# Substitutions in a minibinder against a metallophosphoesterase

The target is a metallophosphoesterase family protein from Desulfovibrionaceae.

Target sequence: MTPAAPSGDSKGGVPPLAAGGIPSPSSSPPLPPTPPTPPAPPRRIAVLADIHANLQALTAVLADLDALAAGWGRPPRLVALGDMIGYGGDPGAVLDVVQARGMAAILGNHEKGALDPACRKRCFHIQSREALERTCELLSEADRKYLAGLPGHLVLDGCRFTHGMPPDDPLTYFITRDDDELAAAFADFTERVCFVGHSHVLEGACFSGGRLTRLELGDEALSLEAGGRYILCCGSVGQPRDGDNRAKYVIFDPADTTVAVRRVAYDIKAAADRIVARGLPERYAKRLW

Starting binder: MKIKYALEVESEDGDLINATYILIRTFLDDKGEVIKIRKTYKSYDDIMSVHGLLPDILRLINK

Co-folded model of the target and the binder:
Amino acid sequence: MTPAAPSGDSKGGVPPLAAGGIPSPSSSPPLPPTPPTPPAPPRRIAVLADIHANLQALTAVLADLDALAAGWGRPPRLVALGDMIGYGGDPGAVLDVVQARGMAAILGNHEKGALDPACRKRCFHIQSREALERTCELLSEADRKYLAGLPGHLVLDGCRFTHGMPPDDPLTYFITRDDDELAAAFADFTERVCFVGHSHVLEGACFSGGRLTRLELGDEALSLEAGGRYILCCGSVGQPRDGDNRAKYVIFDPADTTVAVRRVAYDIKAAADRIVARGLPERYAKRLW
Amino acid sequence: MKIKYALEVESEDGDLINATYILIRTFLDDKGEVIKIRKTYKSYDDIMSVHGLLPDILRLINK
């Protein structure tokens, strides 16, 4: 995805007024219209999946992003890929940060379960349901109102953002799709890239020339191939499941169509202690390690 | 490409609620040779959800 070229502004610059001339009467034509403003360069997008009420991980991620962005000419656009709540000890504080930073956000399955008791009962087994009920007790009415207004997916700057599989499914996991199912999923959206969460892993698929190729998001930035369309799993900020307990998020650069993974250490003990202090199951604290 | 799925469970004293679940995906080429193995660390909550990984895994095992 290449940023649009600046408009071909060949009509700029007839000076507003001729220097040094005494204008003839009646022959002073109106000034030419100003040339069109070139389009602003596209902003990078930071994609923060599965924050899971982990305030310490979110804080570390935002500090990492802000340090990178100090060298950029424009601030990045931020997207929260759902599951901002659940498991973690600080659901309200995480939602406050998401709002204060102006993140575009979508619903994940934990938000749907928090908002709808029937969804909670249908989608979560008893131990998970009881834990999610505790999370609901920690949410204010303002928090619930904020969540209730969120969409199930977003399309921004030619990219799709879904919690699970496209077009807007928060429940279906990428990691249990076979190649035929993944290839078929590309018929469900038209954007060049769909960023997904939910699986808490860093991998994806490319569909190009009728062929599906699986890929991993590793230490080197992924360059999107011309003509390729992608579904990319963005890892997890708050509950990584890839054997590396650092917080993960991705940065999409639309100028050169690259996706880079960031891996950020954070105060795991503090996050784990908050889970226990807020009356959530100890297994959620132990899992962070 | 073919994917084989396995689920390993690591528990203390048979405590399945607090166990570590490891989803293992083994990727095979057209000749049946292993290309790669990916491990994903999951919890009881992930496995036992009604719309979670266990129904998906059971469907995939039965293909």

All structures and outcomes here are computed predictions, untested by experiment.

## Isoleucine 3 to aspartate, tyrosine 5 to lysine, tyrosine 41 to serine

What happens to binding when the binder carries these three substitutions? It is predicted to deteriorate sharply, so the starting binder remains the working design.

Binder Tyr5 rests against target Thr176. In the binder's third strand, Tyr41 lies along target Arg241, Asp242 and Gly243, sharing a backbone hydrogen bond with Arg241. The variant has no reliable placement. Losing two aromatic rings may cost packing, but no substitution can be singled out.

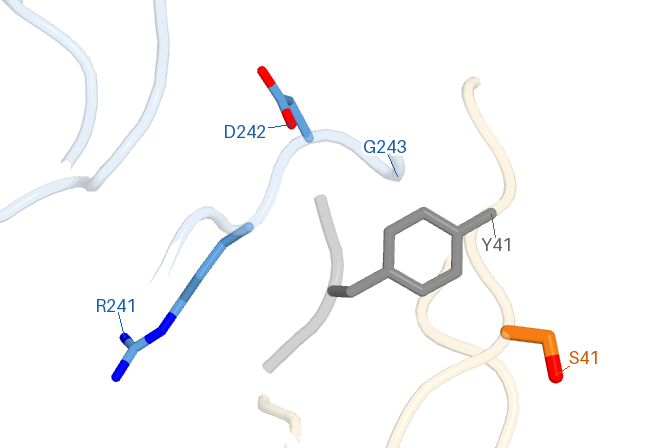
Tyrosine 41 to serine, overlaid on the earlier pose, with the old side chain gray, the new one orange, and target Arg241, Asp242 and Gly243 blue. Here and below, any dashes link polar atoms that lie close in one sampled model; the discussion ignores those that don't recur across predictions.

## Leucine 23 to glycine

Is there any binding benefit from glycine here? None; it is a large predicted liability.

Leu23, in the binder's second strand, meets target Ile175. Glycine removes that hydrophobic side chain and may also loosen the strand, which could explain why the variant finds no convincing pose.

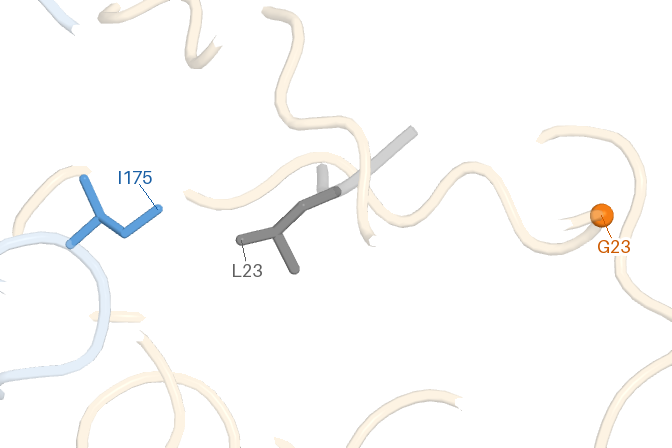
Leucine 23 to glycine, overlaid on the earlier pose beside target Ile175.

## Aspartate 45 to tryptophan

Is this variant worth synthesizing for tighter binding? No, it is predicted to bind worse.

From the binder's first helix, Asp45 hydrogen bonds to target Ser128 and Tyr284 and forms salt bridges with Arg283 and Arg287. A bulky, neutral ring probably suits this polar, positive patch poorly, though the variant's placement is uncertain.

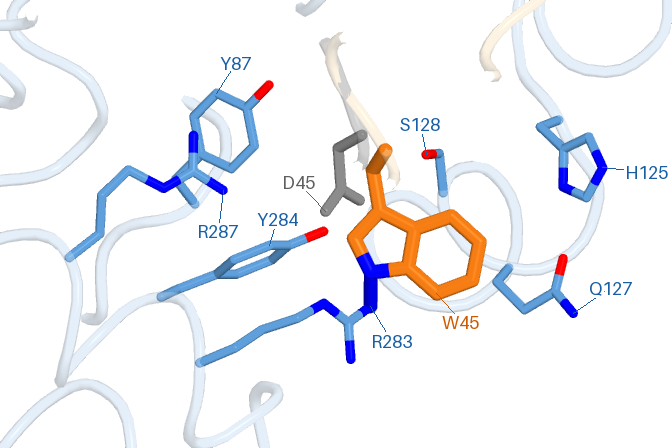
Aspartate 45 to tryptophan among target residues including Ser128, Arg283, Tyr284 and Arg287.

## Methionine 1 to glutamine, tyrosine 41 to phenylalanine, aspartate 45 to glutamate

Do these substitutions strengthen binding? No, predicted binding gets much weaker.

Binder Met1 lies against target Arg214, while binder Tyr41 and Asp45 hold the contacts already described. No trustworthy pose remains. Glutamate keeps the charge but may overreach aspartate's hydrogen bond partners; the other two substitutions could equally be responsible.

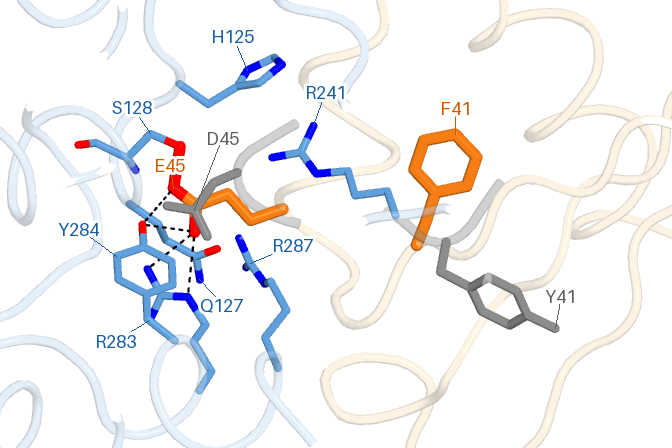
Aspartate 45 to glutamate and tyrosine 41 to phenylalanine, with target residues including Ser128, Arg241 and Tyr284.

## Isoleucine 3 to proline, tyrosine 5 to tryptophan, leucine 53 to isoleucine

How does this trio alter recognition of the target? Modelled recognition worsens greatly.

Binder Ile3 only grazes target Arg177 and Arg214, and binder Tyr5 meets target Thr176. Leu53, in the binder's second helix, sits against target Tyr173 and Ile175. The variant cannot be placed with confidence. Proline may disrupt the first strand, and the other new side chains may fit poorly.

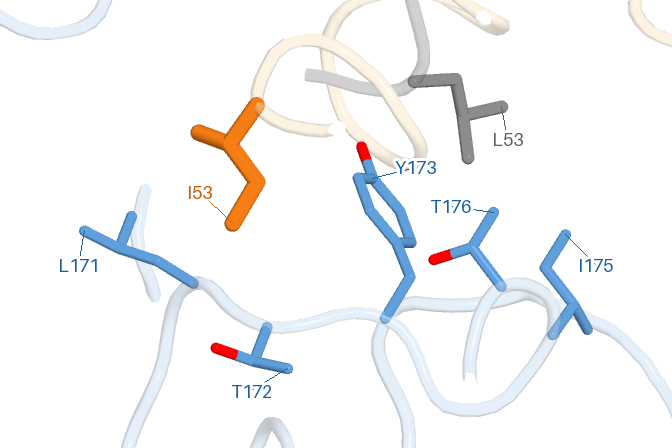
Leucine 53 to isoleucine, overlaid on the earlier pose near target Tyr173, Ile175 and Thr176.

## Histidine 51 to proline

What happens to binding with proline at position 51? It is predicted to improve, and this variant becomes the working design.

His51, in a binder loop, leans on target Cys123 and Leu171. Proline only brushes them, but neighbouring binder Val50 gains a backbone hydrogen bond with Cys123. Proline's restricted backbone may hold the loop in a shape suited to that bond.

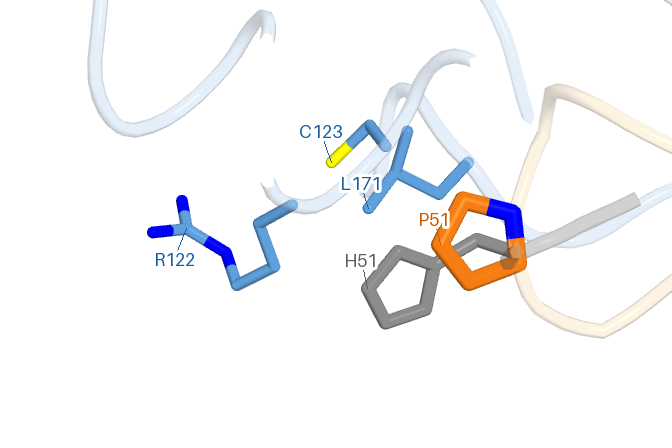
Histidine 51 to proline beside target Arg122, Cys123 and Leu171.

## Isoleucine 3 to aspartate, asparagine 18 to aspartate, leucine 53 to isoleucine

Does binding benefit from this combination? No, it is predicted to suffer badly.

Binder Ile3 and Asn18 lightly touch target Arg214 and Arg283, respectively, and binder Leu53 rests on target Tyr173. Although both new acids replace residues near arginines, no dependable pose emerges. A charge in the first strand or a beta-branched residue in the helix might unsettle the fold.

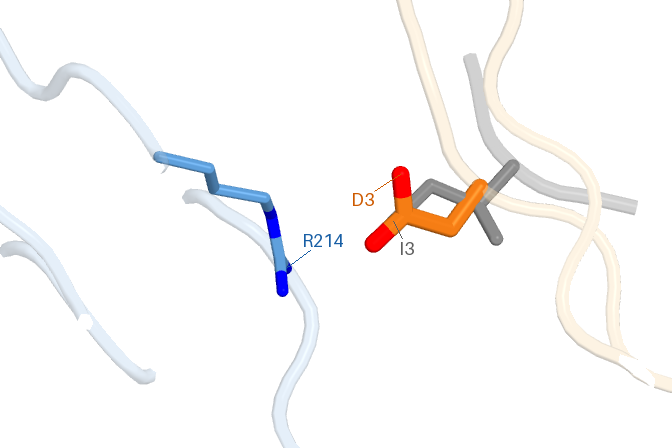
Isoleucine 3 to aspartate, overlaid on the earlier pose beside target Arg214.

## Isoleucine 3 to leucine, lysine 36 to leucine, methionine 48 to leucine

Is the triple leucine variant worth making? No, it is expected to bind worse.

The binder adopts a different pose. Its position 36 trades a salt bridge with target Glu216 for a glancing contact with Ile175. Binder Met48's packing against target His125 is lost, and neither Leu48 nor Leu3 holds a steady contact. Any of these losses could contribute.

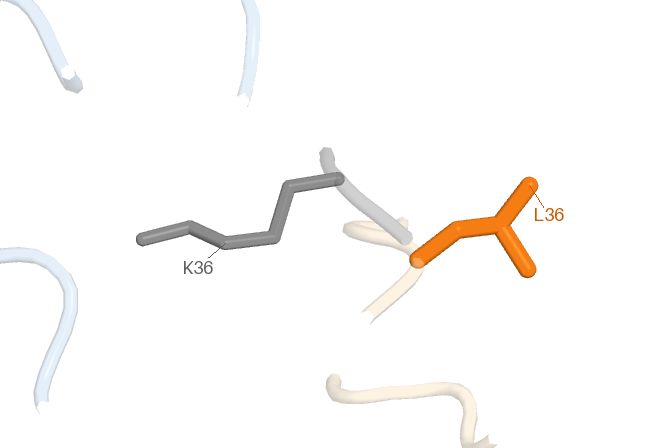
Lysine 36 to leucine, with the old binder overlaid on the new pose and no target residue near enough to draw.

## Leucine 53 to serine

Does serine here strengthen binding? Yes, predicted binding strengthens, and Ser53 joins Pro51 in the working design.

Serine still meets target Tyr173. Binder Thr40 gains packing against target Ile175, and binder Arg59 gains a salt bridge with target Asp178. Binder Lys42 loses both its hydrogen bond to target Ser199 and its repulsive approach to Arg241, and binder Val50 loses its backbone bond. The smaller side chain may let the interface settle more favorably overall.

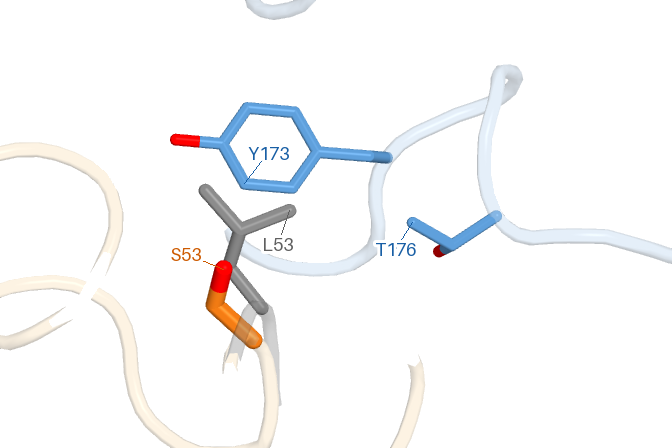
Leucine 53 to serine beside target Tyr173 and Thr176.

## Lysine 42 to arginine, isoleucine 57 to proline

How does this pair affect recognition? It is predicted to become far worse.

Binder Lys42 skims target Tyr173 and Ile175; arginine hydrogen bonds to Tyr173 but brings positive charge near target Arg241. Binder position 57 loses its faint contact with target Thr176. The pose shifts, adding some contacts but separating binder Thr40 from Ile175. Charge repulsion and a proline distorting the second helix are both plausible causes.

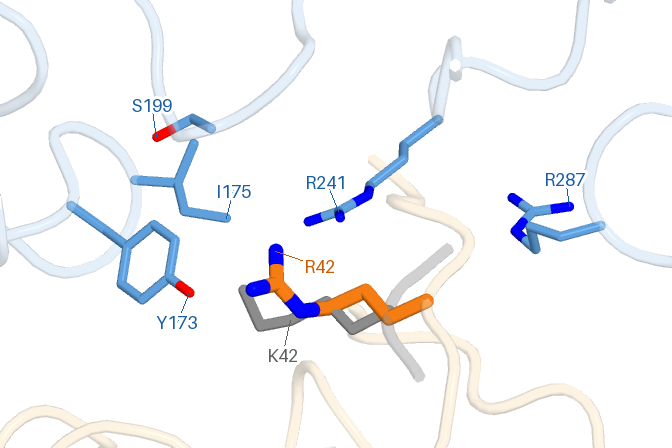
Lysine 42 to arginine among target residues including Tyr173, Ile175 and Arg241.

## Lysine 42 to leucine, valine 50 to asparagine

What happens to binding with these two substitutions? It is predicted to improve, and both enter the working design.

Binder Val50 nestles against target Leu171, Tyr173 and His198. Asparagine instead hydrogen bonds to target Asn109 and Tyr173 and restores the backbone bond with Cys123. Binder Leu42 just grazes target Arg241 and Arg287. Binder Tyr41 and Asp46 also gain contacts, although Asp45 loses its salt bridge to target Arg287. The amide probably satisfies polar groups that valine cannot, and a neutral residue may suit the nearby arginines, but the contributions cannot be separated.

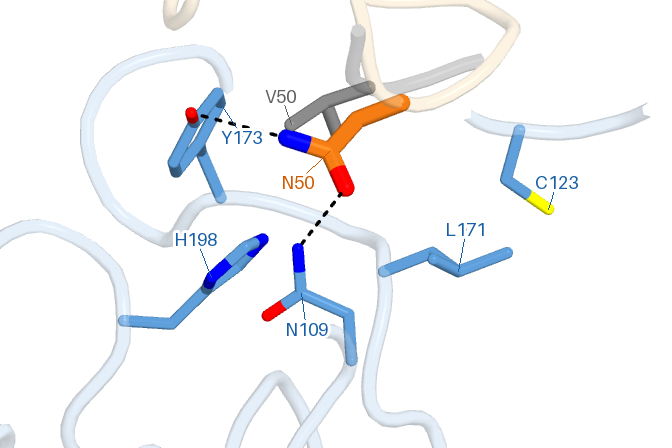
Valine 50 to asparagine with target Asn109, Cys123, Leu171, Tyr173 and His198.

## Asparagine 18 to aspartate

Is there any binding benefit from this substitution alone? The prediction is no benefit and no harm, so the working design keeps Asn18.

Either residue in this binder loop scarcely reaches target Arg283, and no salt bridge forms. Binder Ser49 loses a hydrogen bond to the backbone of target His125. This level result suggests that the earlier variant containing Asp18 suffered mainly from its other substitutions, though the background has since changed.

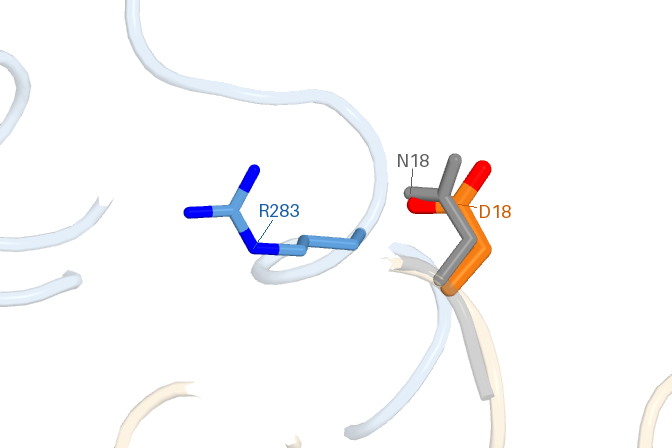
Asparagine 18 to aspartate beside target Arg283.

## Valine 9 to isoleucine, aspartate 15 to lysine, serine 49 to aspartate

Is this variant worth synthesizing for tighter binding? Likely yes: predicted binding improves, and all three substitutions are carried forward.

Binder positions 9 and 15 have no lasting target contact before or after. Like serine, binder Asp49 rests against target Phe124 and hydrogen bonds to Ser128 and the His125 backbone. Binder Asp45 loses its packing against Ser128. These contacts do not explain the gain.

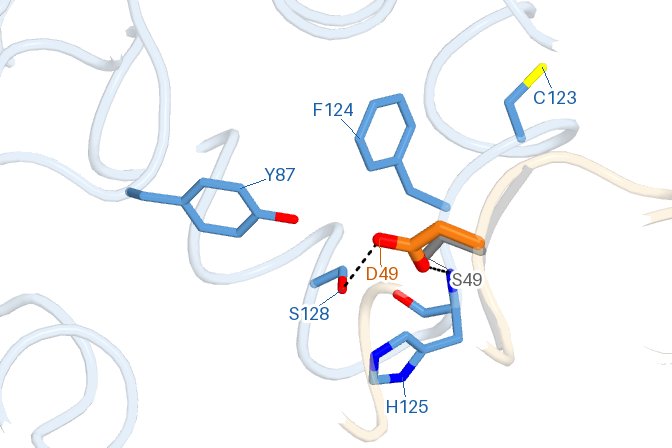
Serine 49 to aspartate with target residues including Phe124, His125 and Ser128.

## Arginine 38 to glutamate, leucine 42 to proline

Do these substitutions strengthen binding? No, computed binding gets much weaker, and neither is kept.

Binder Arg38 forms salt bridges with target Glu203 and Glu216; glutamate loses both and puts like charge beside Glu216. Binder Pro42 makes only slight contact with target Arg241, while binder Leu23, Arg25 and Thr40 all lose their packing against target Ile175. Charge reversal probably hurts, and proline may also distort the third strand.

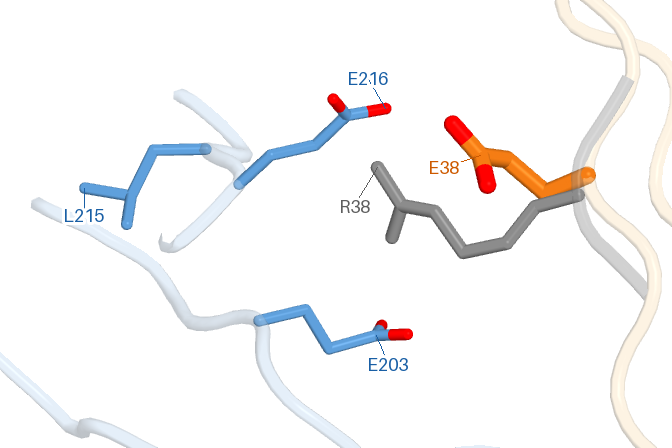
Arginine 38 to glutamate with target Glu203, Leu215 and Glu216.

## The resulting design and the target's preferences

The best design carries histidine 51 to proline, leucine 53 to serine, lysine 42 to leucine, valine 50 to asparagine, valine 9 to isoleucine, aspartate 15 to lysine and serine 49 to aspartate. It is predicted to bind far better than the start, with a confidently modelled interface.

Final sequence: MKIKYALEIESEDGKLINATYILIRTFLDDKGEVIKIRKTYLSYDDIMDNPGSLPDILRLINK

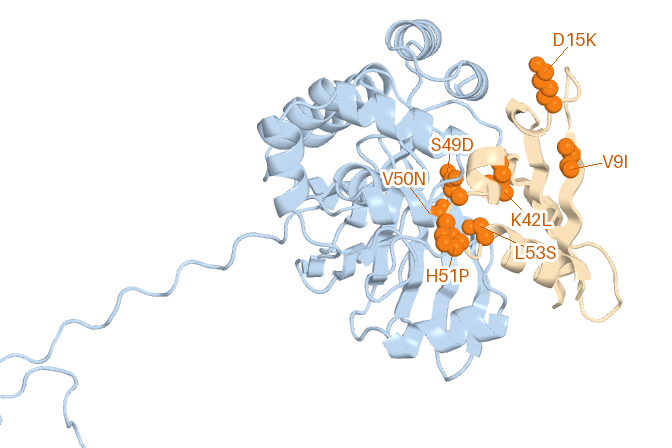
The final complex, with the target pale blue, the binder pale orange and the substituted side chains as orange spheres.

The predictions favor matching each target patch's chemistry. Short acids at binder positions 45 and 46 meet target Arg241, Arg283 and Arg287, while basic binder residues 25, 36 and 38 meet target Glu203 and Glu216. Binder Leu23 and Thr40 cover target Ile175, aromatic binder Tyr41 follows the target's Arg241 loop, and binder Tyr44 and Met48 pack against target His125.

They also favor hydrogen bonding side chains at binder positions 49 and 50, proline at 51 and a small serine at 53, with only the last two supported by single substitutions. They argue against glycine at 23 and tryptophan at 45 and, less directly, against an acid at 38 or proline within the binder's strands and helices.